Side-chain swaps in a nanobody against the phosphodiesterase CpdA

The starting design was a nanobody (VHH) that sat across a patch of helices and loops on CpdA, a 3',5'-cyclic adenosine monophosphate phosphodiesterase from Alteromonadales. All structures and outcomes here are model predictions, and none was tested experimentally.

Target sequence: MLPEGRVCPQLLQITDTHLFGSPEKSLLGVNTRDSFHAVLDLIEQQPAEIDAFLATGDISQDDSISSYSAFAHGIARFAAPCYWIPGNHDDPRIMATELDNPTLHAAKQIVYPKWQVLLLDSQVKKHTYGFLSESQLLFVEKAVAEYPDRHCLVLLHHNPIPVGCRWLDQHQLKNGSQFLDLLSRLPQVKGVVWGHVHQTLDRMHNGIRLLSTPSTCIQFKPNCDQFTLDTVAPGYRRLTLLDDGEIDTEVLRLKDNPFAPNLASKGY

Starting nanobody: QVQLQESGGGLVQAGGSLRLSCVASGRSLSTYRSVWFRQAPGKERKFVAAIRGELRNYAESVKGRFTISRDNAKNTVHLQMNSLKPEDTAVYYCHSKFRGLGDPYWGKGTQVTVSS

Predicted structure:
Amino acid sequence: MLPEGRVCPQLLQITDTHLFGSPEKSLLGVNTRDSFHAVLDLIEQQPAEIDAFLATGDISQDDSISSYSAFAHGIARFAAPCYWIPGNHDDPRIMATELDNPTLHAAKQIVYPKWQVLLLDSQVKKHTYGFLSESQLLFVEKAVAEYPDRHCLVLLHHNPIPVGCRWLDQHQLKNGSQFLDLLSRLPQVKGVVWGHVHQTLDRMHNGIRLLSTPSTCIQFKPNCDQFTLDTVAPGYRRLTLLDDGEIDTEVLRLKDNPFAPNLASKGY
Amino acid sequence: QVQLQESGGGLVQAGGSLRLSCVASGRSLSTYRSVWFRQAPGKERKFVAAIRGELRNYAESVKGRFTISRDNAKNTVHLQMNSLKPEDTAVYYCHSKFRGLGDPYWGKGTQVTVSS
Repeated sequence: MLPEGRVCPQLLQITDTHLFGSPEKSLLGVNTRDSFHAVLDLIEQQPAEIDAFLATGDISQDDSISSYSAFAHGIARFAAPCYWIPGNHDDPRIMATELDNPTLHAAKQIVYPKWQVLLLDSQVKKHTYGFLSESQLLFVEKAVAEYPDRHCLVLLHHNPIPVGCRWLDQHQLKNGSQFLDLLSRLPQVKGVVWGHVHQTLDRMHNGIRLLSTPSTCIQFKPNCDQFTLDTVAPGYRRLTLLDDGEIDTEVLRLKDNPFAPNLASKGY
Repeated sequence: QVQLQESGGGLVQAGGSLRLSCVASGRSLSTYRSVWFRQAPGKERKFVAAIRGELRNYAESVKGRFTISRDNAKNTVHLQMNSLKPEDTAVYYCHSKFRGLGDPYWGKGTQVTVSS
């Protein structure tokens, strides 16, 4: 629910935090708790008020209870709702118990005066790649039919299109073409936002804005056939959902990147 | 412009209580997030408690001992601190964001010292 007088939702996407249960653990040379908190400090420094967080998966690297608690504790200072979905690294059963409180919500549908936001589950148990079941696709159709006068933003973890990295694209949403074809028949859908790829992307596809967002820890270099880390800083995405169906958006990154990854790494 | 003024700090023995207040002028606190942070000497500023509408969130280290509340009539946010420990010794800052007004607002801070 928006404060009185606010018409345009101001949402922040945080993705691919890859937290460990142990505060000392690093992913490829980056302490993921430290980089996560640095991004939270950056968010605190911005003037914009936050109506909600959208956590688009891979919250935990090791599926420990402590890793999910660390996410919840970090978000707590904002006193804003946080809506989450699992990524390929997450355990949805642990998420359902540890990320369920007055601030953290498993809800799949968020309704604003002029918009709705749909959070889809693309996780395939024991696989890195994603897939949207028939029930997920039907949920989108039903949600749009329920609120035919609202614009619609759709979030999922996996990239519905290839991003140009062969090693990464093998783990994309397997029925991405089916998904985007469905959305092209739903004129209310104005945008699709995902995580997973640890890269910034902003492009148009048949009138639908397609957005991806950097991780809060490690980034993947674009246009590489093999696993390659990037040197760009961790960050997050701001989304302001305008009354006319346009999305005003910005990716913000740490200014002086203190989180240098181990560039010799060949995978995780 | 918006000004935030903290009060209620002081010296207290471990196990004691203090009530901090943050009075806002220039804007109503009733619809915005208000936060208490604290900063111990030589340490980074750390989150303590936040209030926005009906939501109240606490740092793990203070949960169950501290209570944040808001008095809309006096445009004041309070932090009730019970069962104080020496580790709670810090300067406590009131912080608030107001949509469309630029940078976040901070008070000047109030010192809390808990003796063992």

Numbering runs sequentially along each chain, with no antibody scheme. Binder R33 in CDR1 formed a salt bridge with target E44, while framework residues F37, F47 and E60 lay against the helical part of the site. In CDR2, binder R52 paired with target E49 and D51, and binder L55 rested on target P102. CDR3 reached the target around E44 and R6. Each round was built on the best design so far, called the reference.

Round 1 was N57->G in CDR2, which improved predicted affinity for the target. The asparagine had leaned on target A76 and hydrogen-bonded to its backbone and to target T103, whereas glycine only grazed A76 and R77. Elsewhere, binder R33 gained a hydrogen bond to the target's F78 backbone, binder L55 picked up target A79, and binder H95 lost its bond to target E44. Removing the side chain may have let CDR2 settle more comfortably, since hydrogen bonds do not always repay the crowding needed to make them. This became the reference.

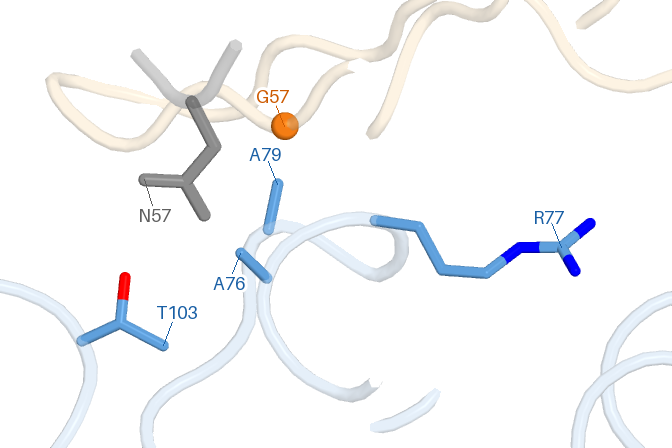
N57->G beside target A76, R77, A79 and T103, with the old side chain gray, the new one orange and target residues blue. Each close-up shows one of several predicted models, with close polar atoms joined by dashes; a bond that most other predictions lack is treated as absent in the text.

In round 2, Y32->N/L55->F made the binder far less sticky in the model. Binder Y32 in CDR1 had lain against target E49, and L55 against target A79, A80 and P102. The variant had no reliable placement, so its new contacts could not be read. Asparagine lacks tyrosine's broad face, and a rigid phenyl ring may fit poorly where leucine sat, but either swap could have been responsible.

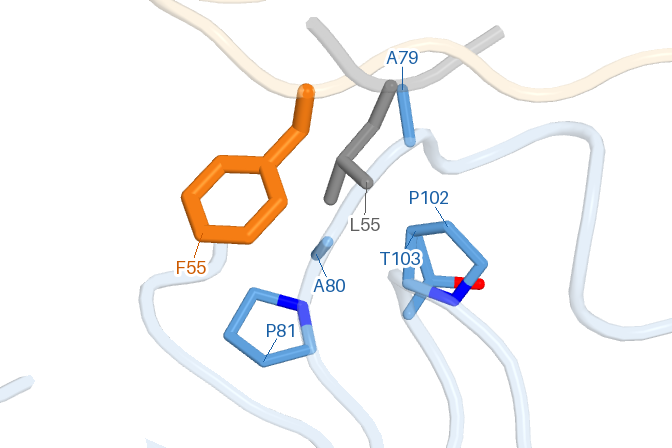
L55->F with target A79, A80, P81, P102 and T103.

Against the reference, round 3's R52->T variant lost heavily on predicted affinity. The arginine had hydrogen-bonded to the target's I50 backbone and rested against A79, and with threonine the model found no convincing binding position. This swap came alone, so the loss belonged to position 52. Threonine can donate a hydrogen bond, but it is uncharged and probably too short to reach that acidic loop.

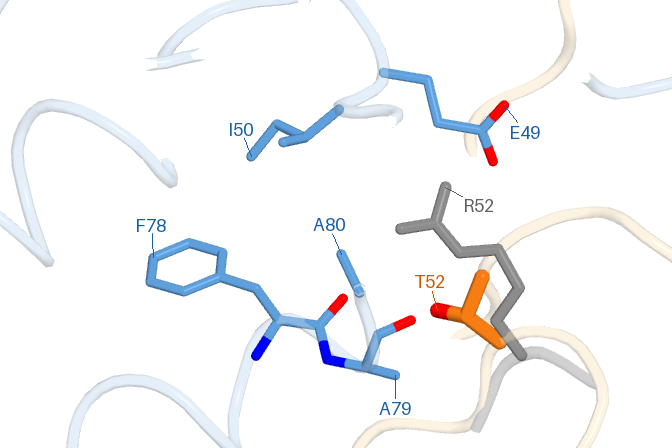
R52->T laid onto the earlier design's pose, near target E49, I50 and A79.

Round 4 tried R52->V/R99->P, and predicted affinity weakened sharply, with no dependable pose. Valine could not replace binder R52's bond to the target's I50 backbone, which fitted the threonine result. Binder R99 in CDR3 had touched target R6, one positive charge near another. Proline removed that pairing but also restricts the backbone, and its own effect could not be separated.

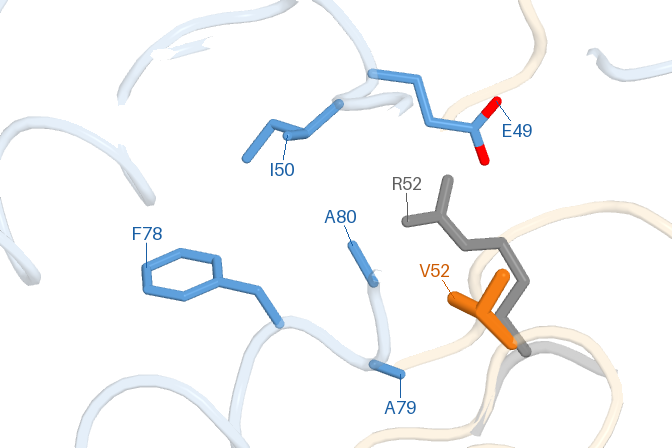
R52->V laid onto the earlier design's pose, near target E49, I50 and A79.

G57->V/R99->W, in round 5, left the binder much less sticky by prediction, and its position became uncertain. Valine put a branched side chain where glycine had just brushed target A76 and R77, while tryptophan put a large ring where binder R99 had met target R6. Crowding at either spot was plausible.

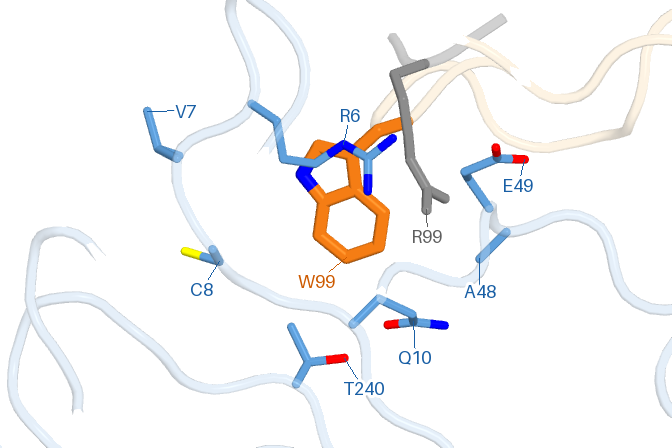
R99->W among target R6, Q10, A48 and E49.

Round 6's R33->N/L55->Q variant lost to the reference by a wide margin on computed affinity and did not dock convincingly. Binder R33 had bridged to target E44, bonded to the backbone of R77 and F78, and lain against F78, although its charge sat close to R77's. Asparagine has neither that reach nor that charge. Glutamine at binder 55 also put a polar group against the target's nonpolar A79, A80 and P102, so both swaps were suspects.

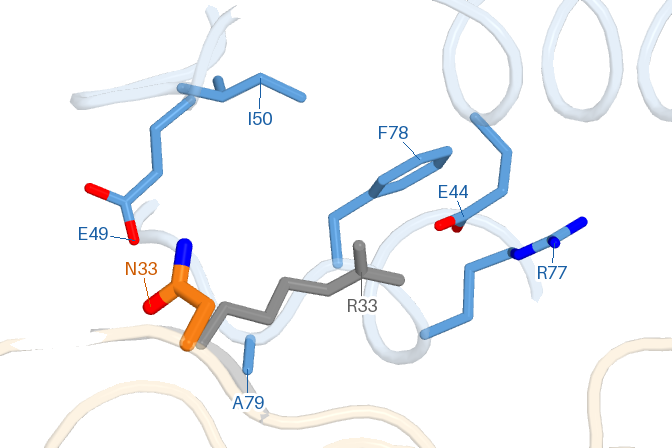
R33->N laid onto the earlier design's pose, near target E44, R77 and F78.

Round 7 brought T31->K/R33->P, which greatly weakened modelled affinity and left no trustworthy pose. Binder T31 in CDR1 had made no lasting contact with the target. Proline at 33 could supply neither the salt bridge to target E44 nor arginine's backbone bonds, making it the likelier cause, though the lysine was never tried alone.

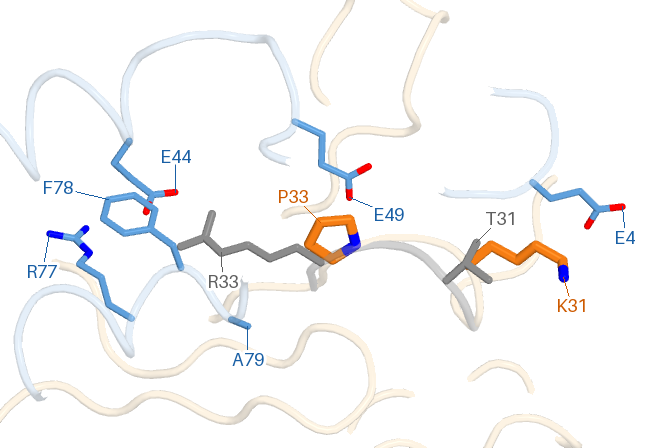
T31->K/R33->P laid onto the earlier design's pose, with target E4, E44, R77 and F78.

In round 8, A50->V/L55->F was predicted to make the binder far less sticky, and the model could not place it with confidence. Binder A50 in CDR2 had only skimmed target R77 and A79, but light contact need not mean spare room for valine. Phenylalanine again replaced the leucine on target A79, A80 and P102. Both swaps added bulk, perhaps more than this surface could take.

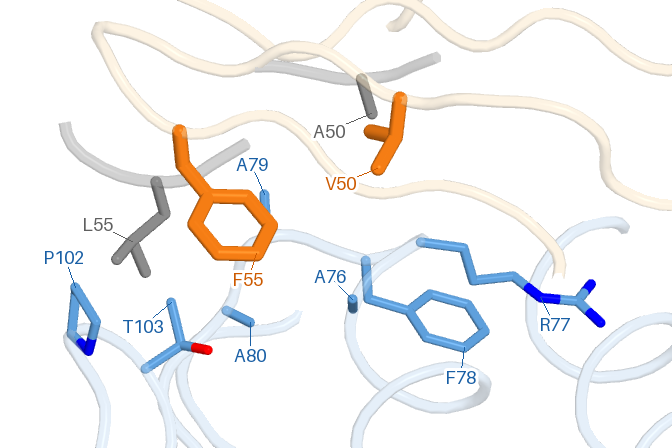
A50->V/L55->F with target R77, A79, A80 and P102.

Round 9's G102->K variant roughly tied with the reference on predicted affinity. Neither glycine nor lysine at this CDR3 position kept up any contact with the target, so the added charge apparently had nothing to work with. The swap was not kept.

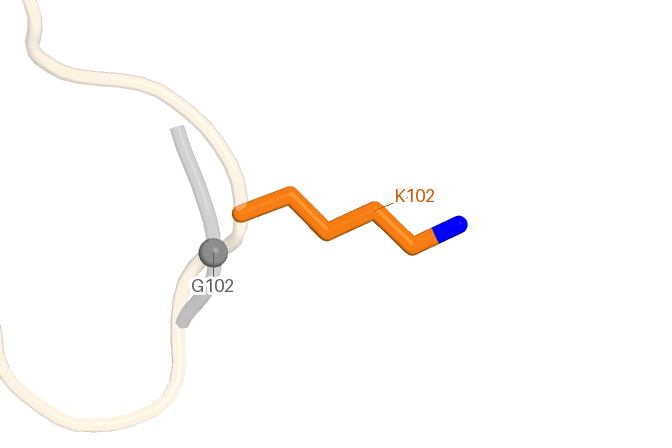
G102->K, with no target residue close enough to be drawn.

Round 10 was A50->Q/G57->L, and expected affinity fell steeply, with no settled pose. Both small binder residues had sat lightly against the target near R77, with A50 also by A79 and G57 by A76. Longer side chains may have held CDR2 off that surface, although the pair could not show which mattered more.

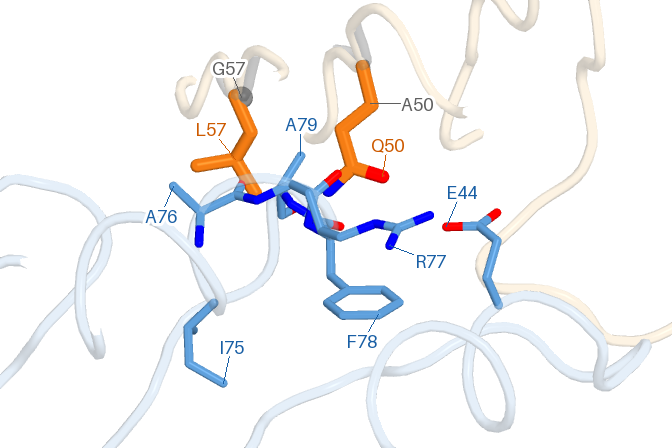
A50->Q/G57->L laid onto the earlier design's pose, near target A76, R77 and A79.

G57->S/R99->H in round 11 rendered the modelled binder much less sticky, again without a reliable placement. Serine was only a small addition beside target A76 and R77, and histidine would have eased the charge repulsion with target R6. The old contacts did not explain so large a drop. Glycine's backbone freedom or arginine's reach may have mattered.

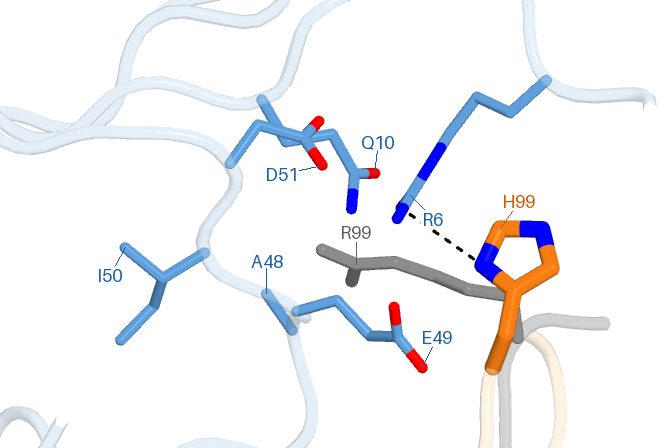
R99->H near target R6, A48, E49 and D51.

Against the reference, round 12's Y32->R/K97->I variant lost badly on predicted affinity and had no clear binding position. Binder K97 in CDR3 had hydrogen-bonded to the backbone of target E44 and Q46 and touched P47, and isoleucine's side chain cannot make such bonds. Arginine at binder 32 might have looked a good match for target E49, but it gave up the tyrosine ring that had rested there. Either loss could have counted.

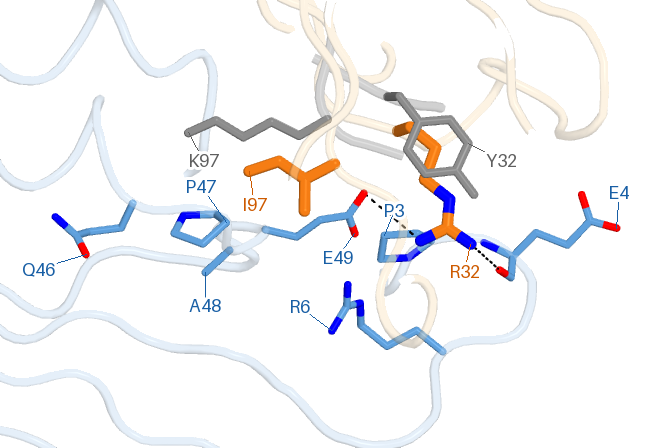
Y32->R/K97->I with target R6, Q46, P47 and E49.

Round 13 introduced V35->Q/K97->R, which improved computed affinity. Binder V35 in CDR1 had had no steady partner, whereas glutamine hydrogen-bonded to target E44 and the R77 backbone. Arginine at 97 kept the bonds to the target's E44 and Q46 backbone and added a salt bridge with E44. The pose shifted, so that binder Y32 bonded to the target's I50 backbone, binder F47 and A50 settled on target A76 and R77 respectively, and binder R33 lost its backbone bonds and its closeness to R77's charge. More hydrogen-bond donors around E44 plausibly helped, but neither swap could take the credit alone. Both went into the reference.

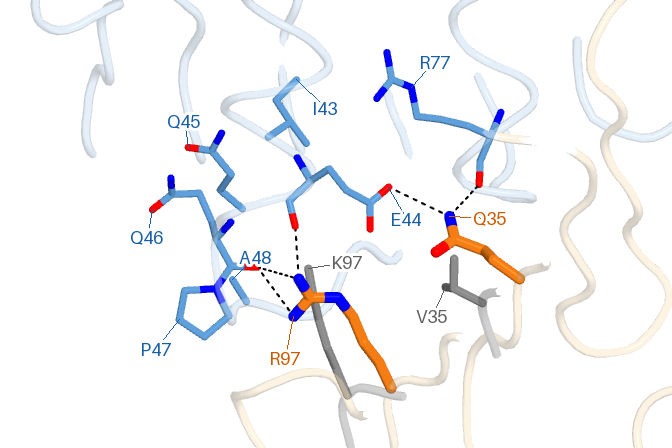
V35->Q/K97->R around target E44, Q46, P47 and R77.

In round 14, I51->Q/G102->K made the binder stickier by prediction. Position 51 in CDR2 only grazed target A79, before and after. Binder G102 had by now come near target P47, and lysine lay against that ring. Binder R99 gained contact with target E49 and lost a bond to the E4 backbone, while binder R97 lost its salt bridge with target E44. The lysine had been neutral in round 9, so the shifted pose may have given it a surface to use, but the glutamine could also have contributed. The pair was carried forward.

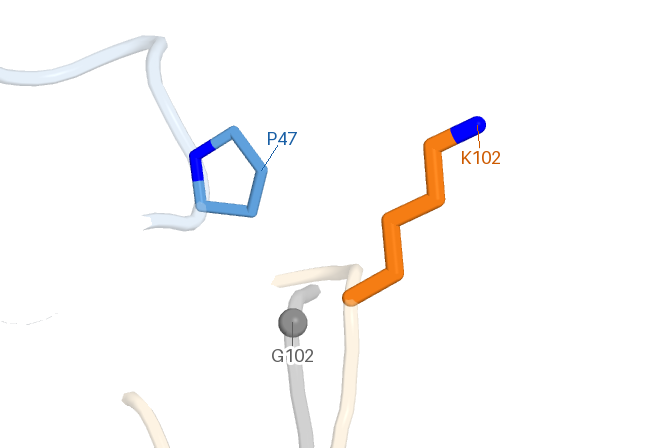
G102->K beside target P47.

Round 15 applied R52->T to this reference, and the variant lost heavily on predicted affinity, with no credible pose. Binder R52 had been bonding to the target's I50 backbone and forming a salt bridge with D51, despite lying near target R6. As in round 3, threonine presumably lacked the reach and charge, and the gains elsewhere did not compensate.

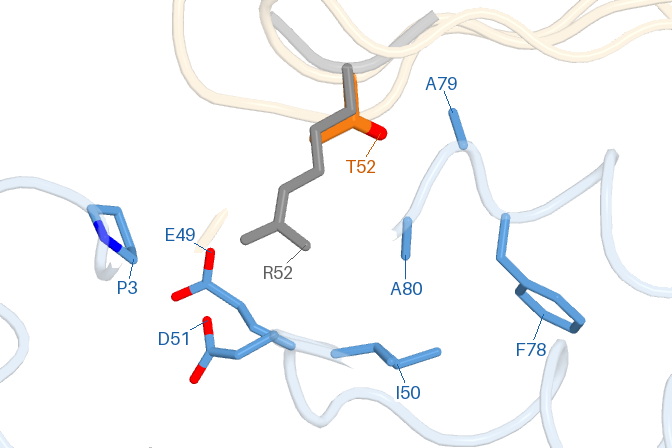
R52->T laid onto the earlier design's pose, near target E49, I50, D51 and A79.

The best design overall was the one from round 14, carrying V35->Q/I51->Q/N57->G/K97->R/G102->K. Its predicted affinity was far better than the starting design's, and its interface was modelled with confidence.

Final nanobody: QVQLQESGGGLVQAGGSLRLSCVASGRSLSTYRSQWFRQAPGKERKFVAAQRGELRGYAESVKGRFTISRDNAKNTVHLQMNSLKPEDTAVYYCHSRFRGLKDPYWGKGTQVTVSS

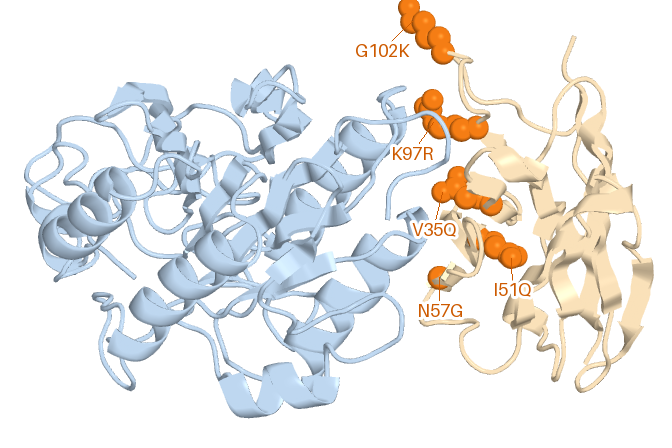
The whole final complex, with the target pale blue, the binder pale orange and side chains that differ from the start as orange spheres.

The predictions favored long, positive or polar side chains facing the target's acidic residues and exposed backbone. The clearest case was binder R52, reaching target I50 and D51. Target E44 was served by binder R33, Q35 and R97, and target E49 by the ring of binder Y32 and a final salt bridge from binder R99. Around these, the favored design had leucine at binder 55 on target A79 to P81 and P102, F47 and a small A50 against target R77, glycine at 57, and lysine at 102 on target P47.

The predictions argued most firmly against short, uncharged residues at binder 52. They also disfavored replacing Y32, R33, L55 or R99, enlarging 50 or 57, and putting a nonpolar residue at 97, though those warnings came from paired swaps and are less certain.